The surface covered by this nanobody lies on Immunity protein 8 from Hyphomicrobiales. It is largely helical, with adjoining loops and strands, and mixes acidic, polar and aromatic side chains.

Target sequence: MPVKFEDITTAFEFANTNGDMGEFRAFVCRQTGKIYYQTDFMDAAEFNDELPDDIDDEEKFLALPDKRDLGLGKPLVLAFVREFLPDDFDDVRYFFSKRGAYPKFKSLLARRRAIDRWHAYENEATKQALRDWCTLHSIEIID

Starting nanobody: QVQLQESGGGLVQAGGSLRLSCAASGNISSILFMGWYRQAPGKEREFVAAIFRLGGTRYADSVKGRFTISRDNAKNTVYLQMNSLKPEDTAVYYCASGDSGYWGQGTQVTVSS

Folding the sequences together gives this model.
């Protein structure tokens, strides 16, 4: 069954909700295209679906990937900076050699008035990576 | 720090409509999703709707088809359009960022029969 691409992007964003709020995961059923949401964050408990007993069967269910597995972390940041903020490239590379890189990168984006450009760049790269991921895993999508 | 300010609440008769707004101040560029929650007297806070950075939306079953969440990136504002309101929609409505834990102070919605 084809899956709406918007459902894939939503599930991906849910699954990549990291940090202090808890664990977030999403799974797509390869056969039906149904997406299952799971979190241990209580304020988001209404996102939770009842998981099938066989949710861990990787032939039936595919977990949405971590964004870093799709090259959407440090490599994407450096590609953006090389293209749009080349004078800052060495500084940004240094940020990502230390803890706390993203707050520093975001501060730089604000100083360079590049926040909107970064978000547009990141959004398009994310969508393309998810289309490629769906193709790789034989998930048929519709728009 | 990011501050969230809800507005648009009020008294409305059943079947009516309201539009809630959640304006963010400060830098919200890292906020992954924004949501609306509500709490009626004597009840637990419950999820209403969420909108994600890439535009995807989720709704509680009790509001699907009646409520629409949207955002205006130029104004850093999220909206909740509430149509076909029912008395059971009476609650304080809170805006929240799902990945930062910031909450507004809430806006009262009262639906009279």

All structures and binding effects here are inferred by computation rather than observed. Numbering runs sequentially along each chain, not by an antibody scheme. Each trial mutates the binder and is compared with the baseline, the best design so far.

Problem: Trial 1 makes R53K+L54I+R58L in CDR2. What follows?

Solution: The set is predicted to be deleterious. In the baseline, binder Arg53 forms salt bridges with target Glu13 and Glu122, Leu54 rests against target Glu13, Asn123 and Thr126, and Arg58 lies on target Tyr37 and Phe47. The variant cannot be placed reliably, so its contacts are unknown and no single mutation can be blamed.

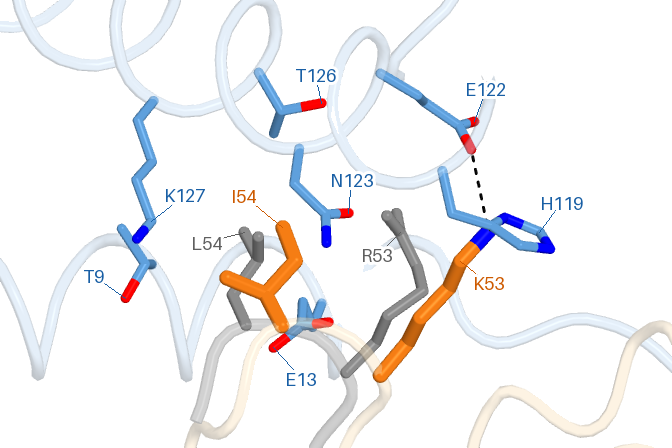
R53K and L54I near target Glu13, Glu122 and Asn123, with old side chains gray, new ones orange and target residues blue. Dashes in these pictures mark polar contacts in a single prediction; the text goes by what most predictions agree on, which may be fewer bonds.

Problem: What does L32N do in CDR1 in trial 2?

Solution: It gives a predicted gain and enters the baseline. Binder Leu32 lies against target Glu13 and Thr17, whereas Asn32 hydrogen-bonds to the backbone of target Glu13 and Asn16. An amide probably suits these exposed polar groups better than a hydrocarbon does.

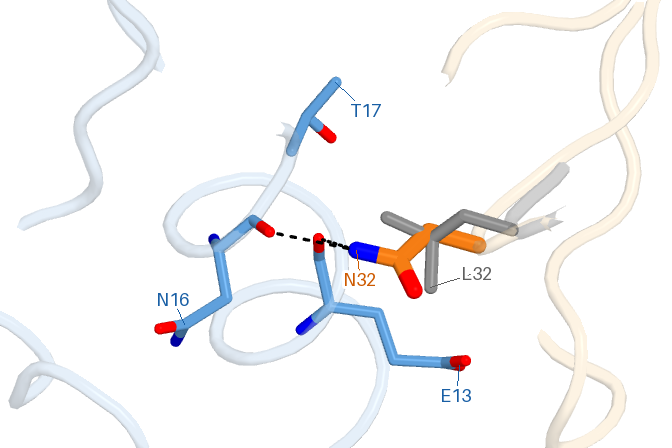
L32N with target Glu13, Asn16 and Thr17.

Problem: Trial 3 combines R53K+L54R in CDR2 with S97F in CDR3. How does it fare?

Solution: A large loss is predicted. Binder Lys53 keeps the backbone hydrogen bond to target Glu13 but loses arginine's salt bridges and its hydrogen bond to target Asn123. Binder Arg54 takes over Glu122 and Asn123, which apparently does not compensate. Position 97 makes no stable contact either way.

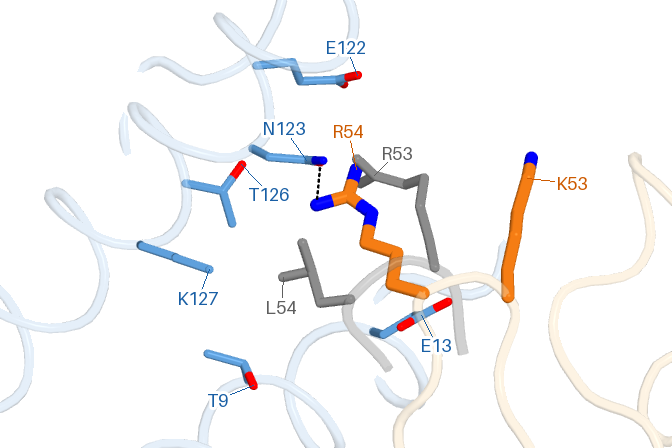
R53K and L54R with target Glu13, Glu122 and Asn123.

Problem: Trial 4 pairs S29F+S30D in CDR1 with S100L in CDR3. What is the effect?

Solution: The combination is computed to be favorable and becomes the baseline. Each serine only grazes the target. Now binder Phe29 sits against target His119, Asp30 forms a salt bridge with target Lys106, and Leu100 meets target Phe41 and Asp43. Added packing and charge pairing may both help, but their shares cannot be separated.

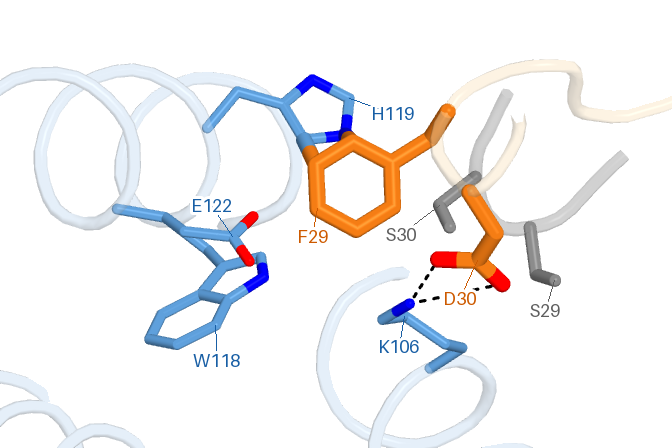
S29F and S30D near target Lys106 and His119, with the old binder laid onto the new pose.

Problem: How does CDR2 respond to L54V+G55K+G56S in trial 5?

Solution: The result is predicted to be strongly deleterious. The shorter binder Val54 keeps target Glu13 but no longer reaches Thr9 or Asn123. Both glycines only skim the target; binder Lys55 finds no lasting partner, while Ser56 hydrogen-bonds to target Thr10. The binder shifts, suggesting that the altered loop fits poorly despite that new bond.

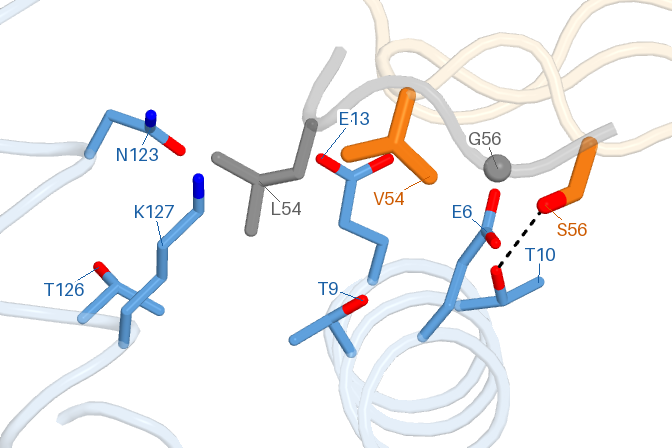
L54V and G56S with target Thr9, Thr10, Glu13 and Asn123.

Problem: Trial 6 makes G56A alone. What does one methyl group do?

Solution: It brings a large predicted loss. Binder Gly56 just brushes target Glu6 and Thr10, but Ala56 presses on Thr10. The pose moves, and binder Arg53 and Leu54 lose their backbone hydrogen bonds to target Glu13. Glycine probably allows a close approach or loop shape that a side chain disrupts, which would also fit the serine variant.

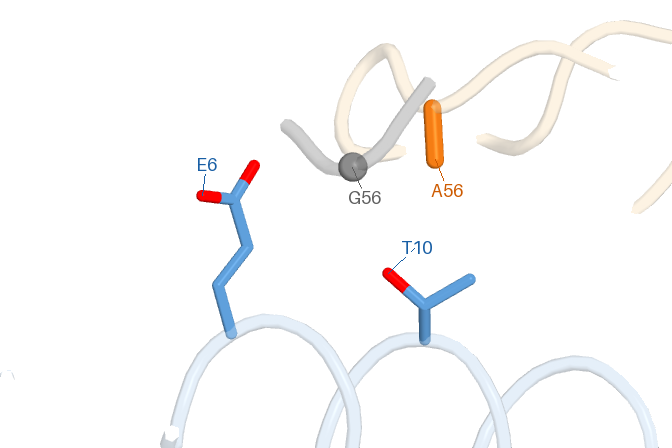
G56A with target Glu6 and Thr10.

Problem: What comes of D30N+F33L+L54Q, across CDR1 and CDR2, in trial 7?

Solution: It is computed to be highly unfavorable. The mutations remove the binder charge that pairs with target Lys106, the ring lying on target Phe14 and Phe47, and the leucine beside target Thr9, Glu13 and Asn123. Any of these could matter, and the model yields no dependable arrangement to tell them apart.

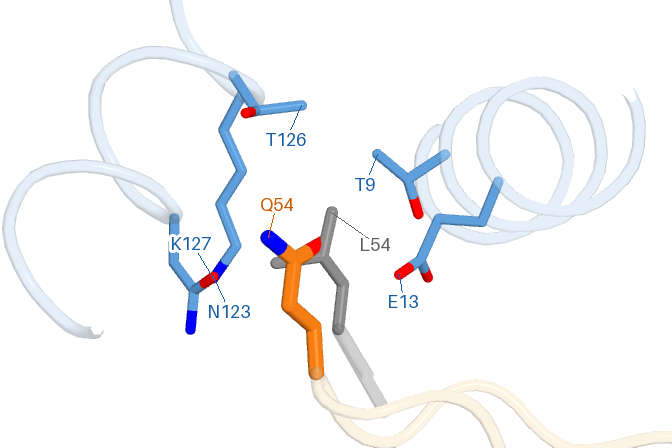
L54Q near target Thr9, Glu13 and Asn123, with the variant laid onto the baseline pose.

Problem: Trial 8 introduces L54Y. How does an aromatic ring fare here?

Solution: The prediction is a large loss. Binder Tyr54 gives up leucine's contact with target Thr9 and hydrogen-bonds to target Glu122 and the His119 backbone. However, the binder moves, and its Arg53 loses the salt bridge to target Glu13. The new bonds seem to come at the expense of the loop's existing fit.

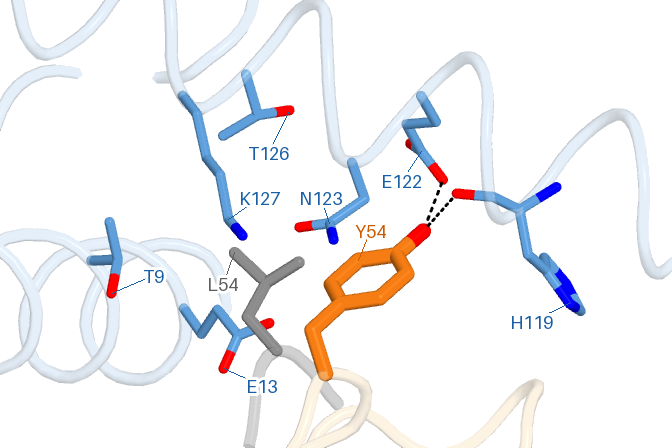
L54Y with target Thr9, Glu13, His119 and Glu122.

Problem: What happens with L100Q in CDR3 in trial 9?

Solution: It is predicted to be neutral, and the baseline stands. Binder Gln100 abandons leucine's packing against target Phe41 and Asp43 and only grazes target Met21. Meanwhile, binder framework Tyr37 regains a hydrogen bond to the Asp43 backbone. The leucine contacts thus appear dispensable, or easily offset.

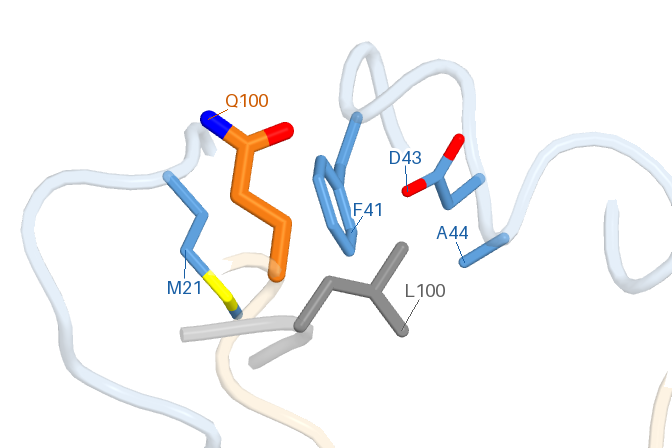
L100Q with target Met21, Phe41 and Asp43.

Problem: Trial 10 adds a hydroxyl to CDR1 through F33Y. With what result?

Solution: The mutation is computed to be unfavorable. Binder Phe33 touches target Phe14 and Phe47, whereas Tyr33 keeps only Phe47. A hydroxyl may be hard to accommodate among these nonpolar rings. Losing Phe14 is unlikely to be the whole explanation, since that contact also lapses in trial 9 without predicted cost.

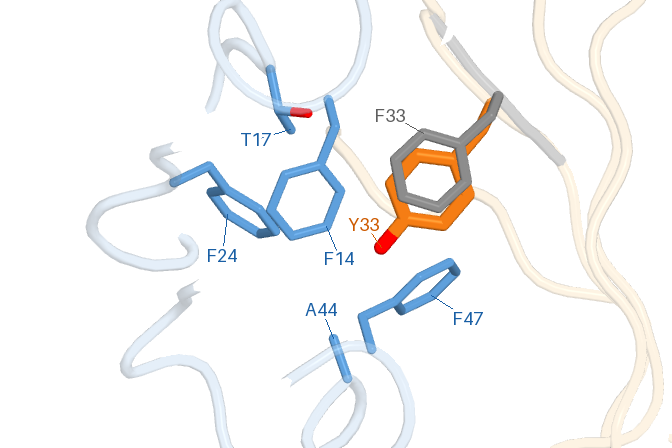
F33Y with target Phe14, Phe24 and Phe47.

Problem: In trial 11, what does G55Y do to CDR2?

Solution: It is predicted to be severely deleterious. Binder Gly55 makes only glancing contact with target Glu6, and with tyrosine there, no trustworthy pose emerges. The loop may need glycine's small size or backbone freedom, consistent with the lysine variant, though there are no new contacts to confirm this.

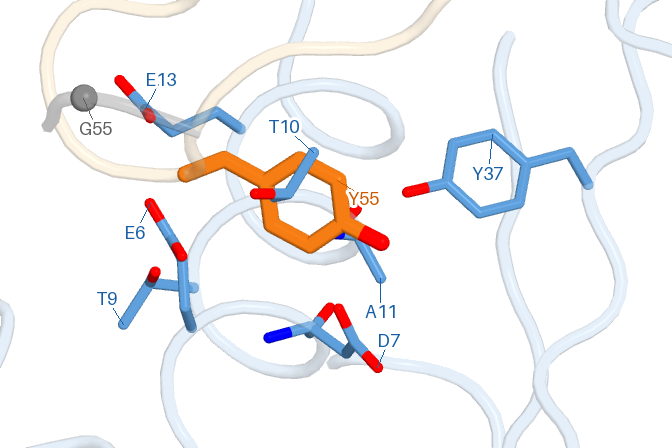
G55Y near target Glu6, Thr9 and Thr10, with the variant laid onto the baseline pose.

Problem: Trial 12 alters each CDR with F33L+R53Y+L100R. What is the outcome?

Solution: A loss is predicted. Binder Tyr53 trades arginine's salt bridges to target Glu13 and Glu122 for contact with target His119. Binder Leu33 keeps target Phe47 but not Phe14, and Arg100 only skims the loops around target Met21 and Phe41. The pose also shifts, bringing binder Asp72 near the like-charged target Asp116. Poorer charge matching is a plausible cause, though no mutation is isolated.

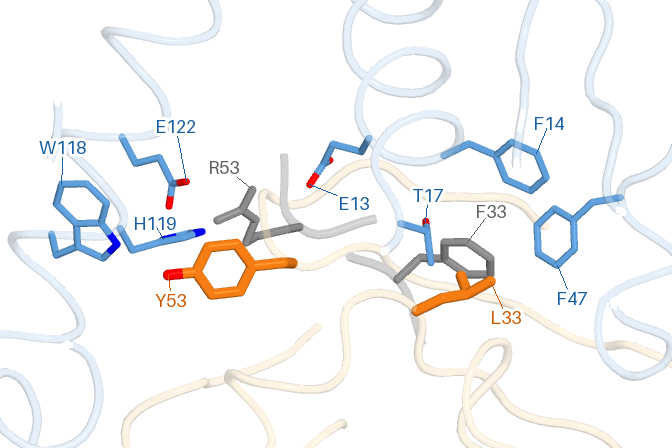
R53Y and F33L with target Glu13, Phe14, Phe47, His119 and Glu122.

Problem: Trial 13 joins F29A+F33M in CDR1 to L100T in CDR3. How does it compare?

Solution: It is predicted to be beneficial, and all three mutations enter the baseline. Binder Ala29 still touches target His119, Met33 keeps target Phe14 but releases Phe47, and Thr100 leaves target Phe41 and Asp43 for light contact around Asp20. Elsewhere, binder Asp30 gains a hydrogen bond to His119, Leu54 reaches target Lys127, and Arg58 bonds to the target Phe47 backbone. Slimmer side chains may let these neighbors settle, but the credit belongs to the set.

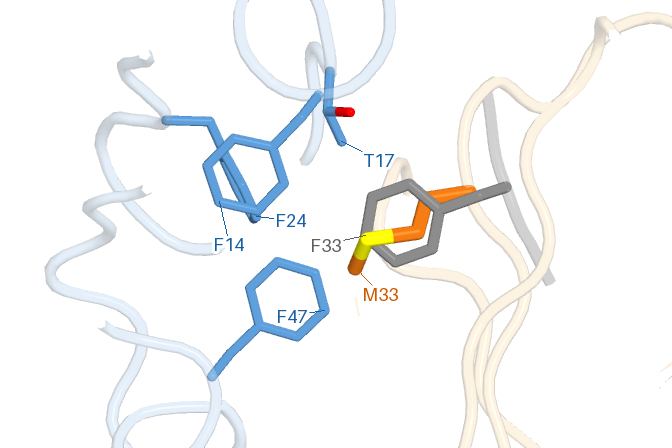
F33M with target Phe14, Phe24 and Phe47.

Problem: What do D30S in CDR1 and F52N+R58Y in CDR2 do together in trial 14?

Solution: They produce a large predicted loss. The mutations remove binder Asp30's salt bridge to target Lys106, Phe52's ring against target Thr10, Glu13, Phe14 and Phe47, and Arg58's salt bridge to target Asp49. The variant's position is too uncertain to interpret, but losing both charge pairing and nonpolar packing could explain the result.

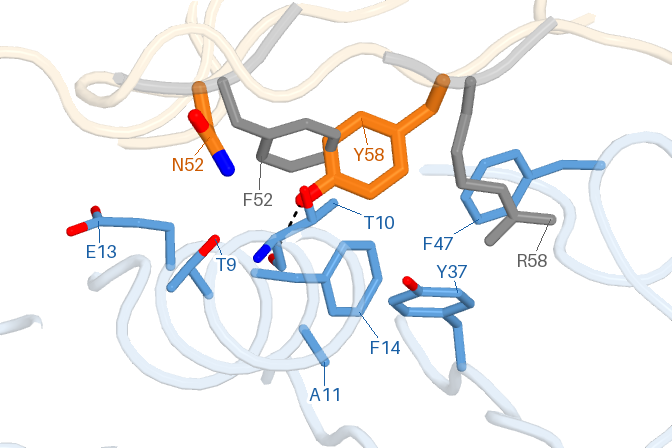
F52N and R58Y with target Thr10, Phe14, Tyr37 and Phe47.

Problem: Trial 15 spreads D30P+G56Q+D99E over the three CDRs. What follows?

Solution: The set is computed to be strongly unfavorable. Binder Pro30 cannot form aspartate's salt bridge, Gln56 replaces the glycine beside target Thr10, and Glu99 lengthens a residue that touches target Thr17 and shares a backbone hydrogen bond with target Gly19. No credible pose results. Trial 6 makes position 56 a suspect without clearing the others.

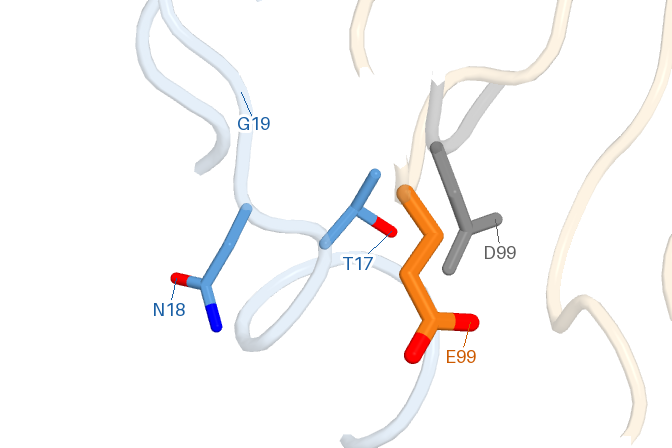
D99E with target Thr17, Asn18 and Gly19.

The best design overall comes from trial 13 and carries S29A+S30D+L32N+F33M+S100T relative to the start. It represents a large predicted gain, and its modelled interface is moderately confident.

Final nanobody: QVQLQESGGGLVQAGGSLRLSCAASGNIADINMMGWYRQAPGKEREFVAAIFRLGGTRYADSVKGRFTISRDNAKNTVYLQMNSLKPEDTAVYYCASGDTGYWGQGTQVTVSS

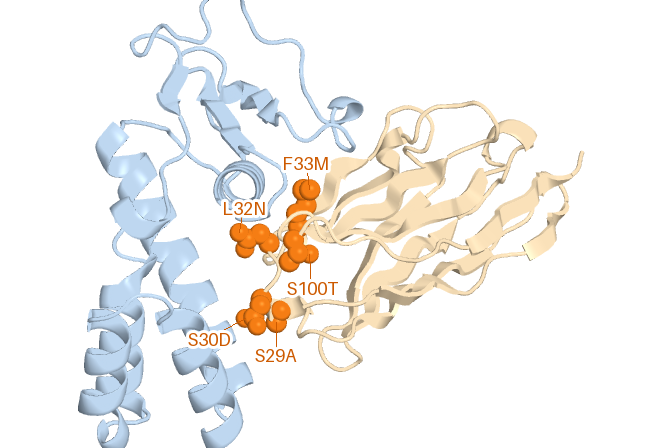
The whole final complex, with the target pale blue, the binder pale orange and side chains that differ from the start as orange spheres.

For this target, the predictions favor keeping the binder's CDR2 intact. That means aromatic Phe52 against target Phe14 and Phe47, positive Arg53 between target Glu13 and Glu122, aliphatic Leu54 along target Thr9, Asn123 and Lys127, and positive Arg58 by target Tyr37, Phe47 and Asp49. Glycines are preferred at 55 and 56. Positions 54 to 56 have support from single mutations, while the others are tested only in combinations.

In CDR1, they favor an amide at binder position 32 to meet the target backbone. With less direct evidence, they also favor an acid at 30 for target Lys106 and His119, a small residue at 29 and a flexible nonpolar one at 33. In CDR3, binder Asp99 meets the target loop at Thr17 and Gly19, while position 100 appears tolerant. The predictions argue against side chains at 55 and 56, tyrosine at 33 or 54, and gaining new contacts at the cost of CDR2's hold on target Glu13.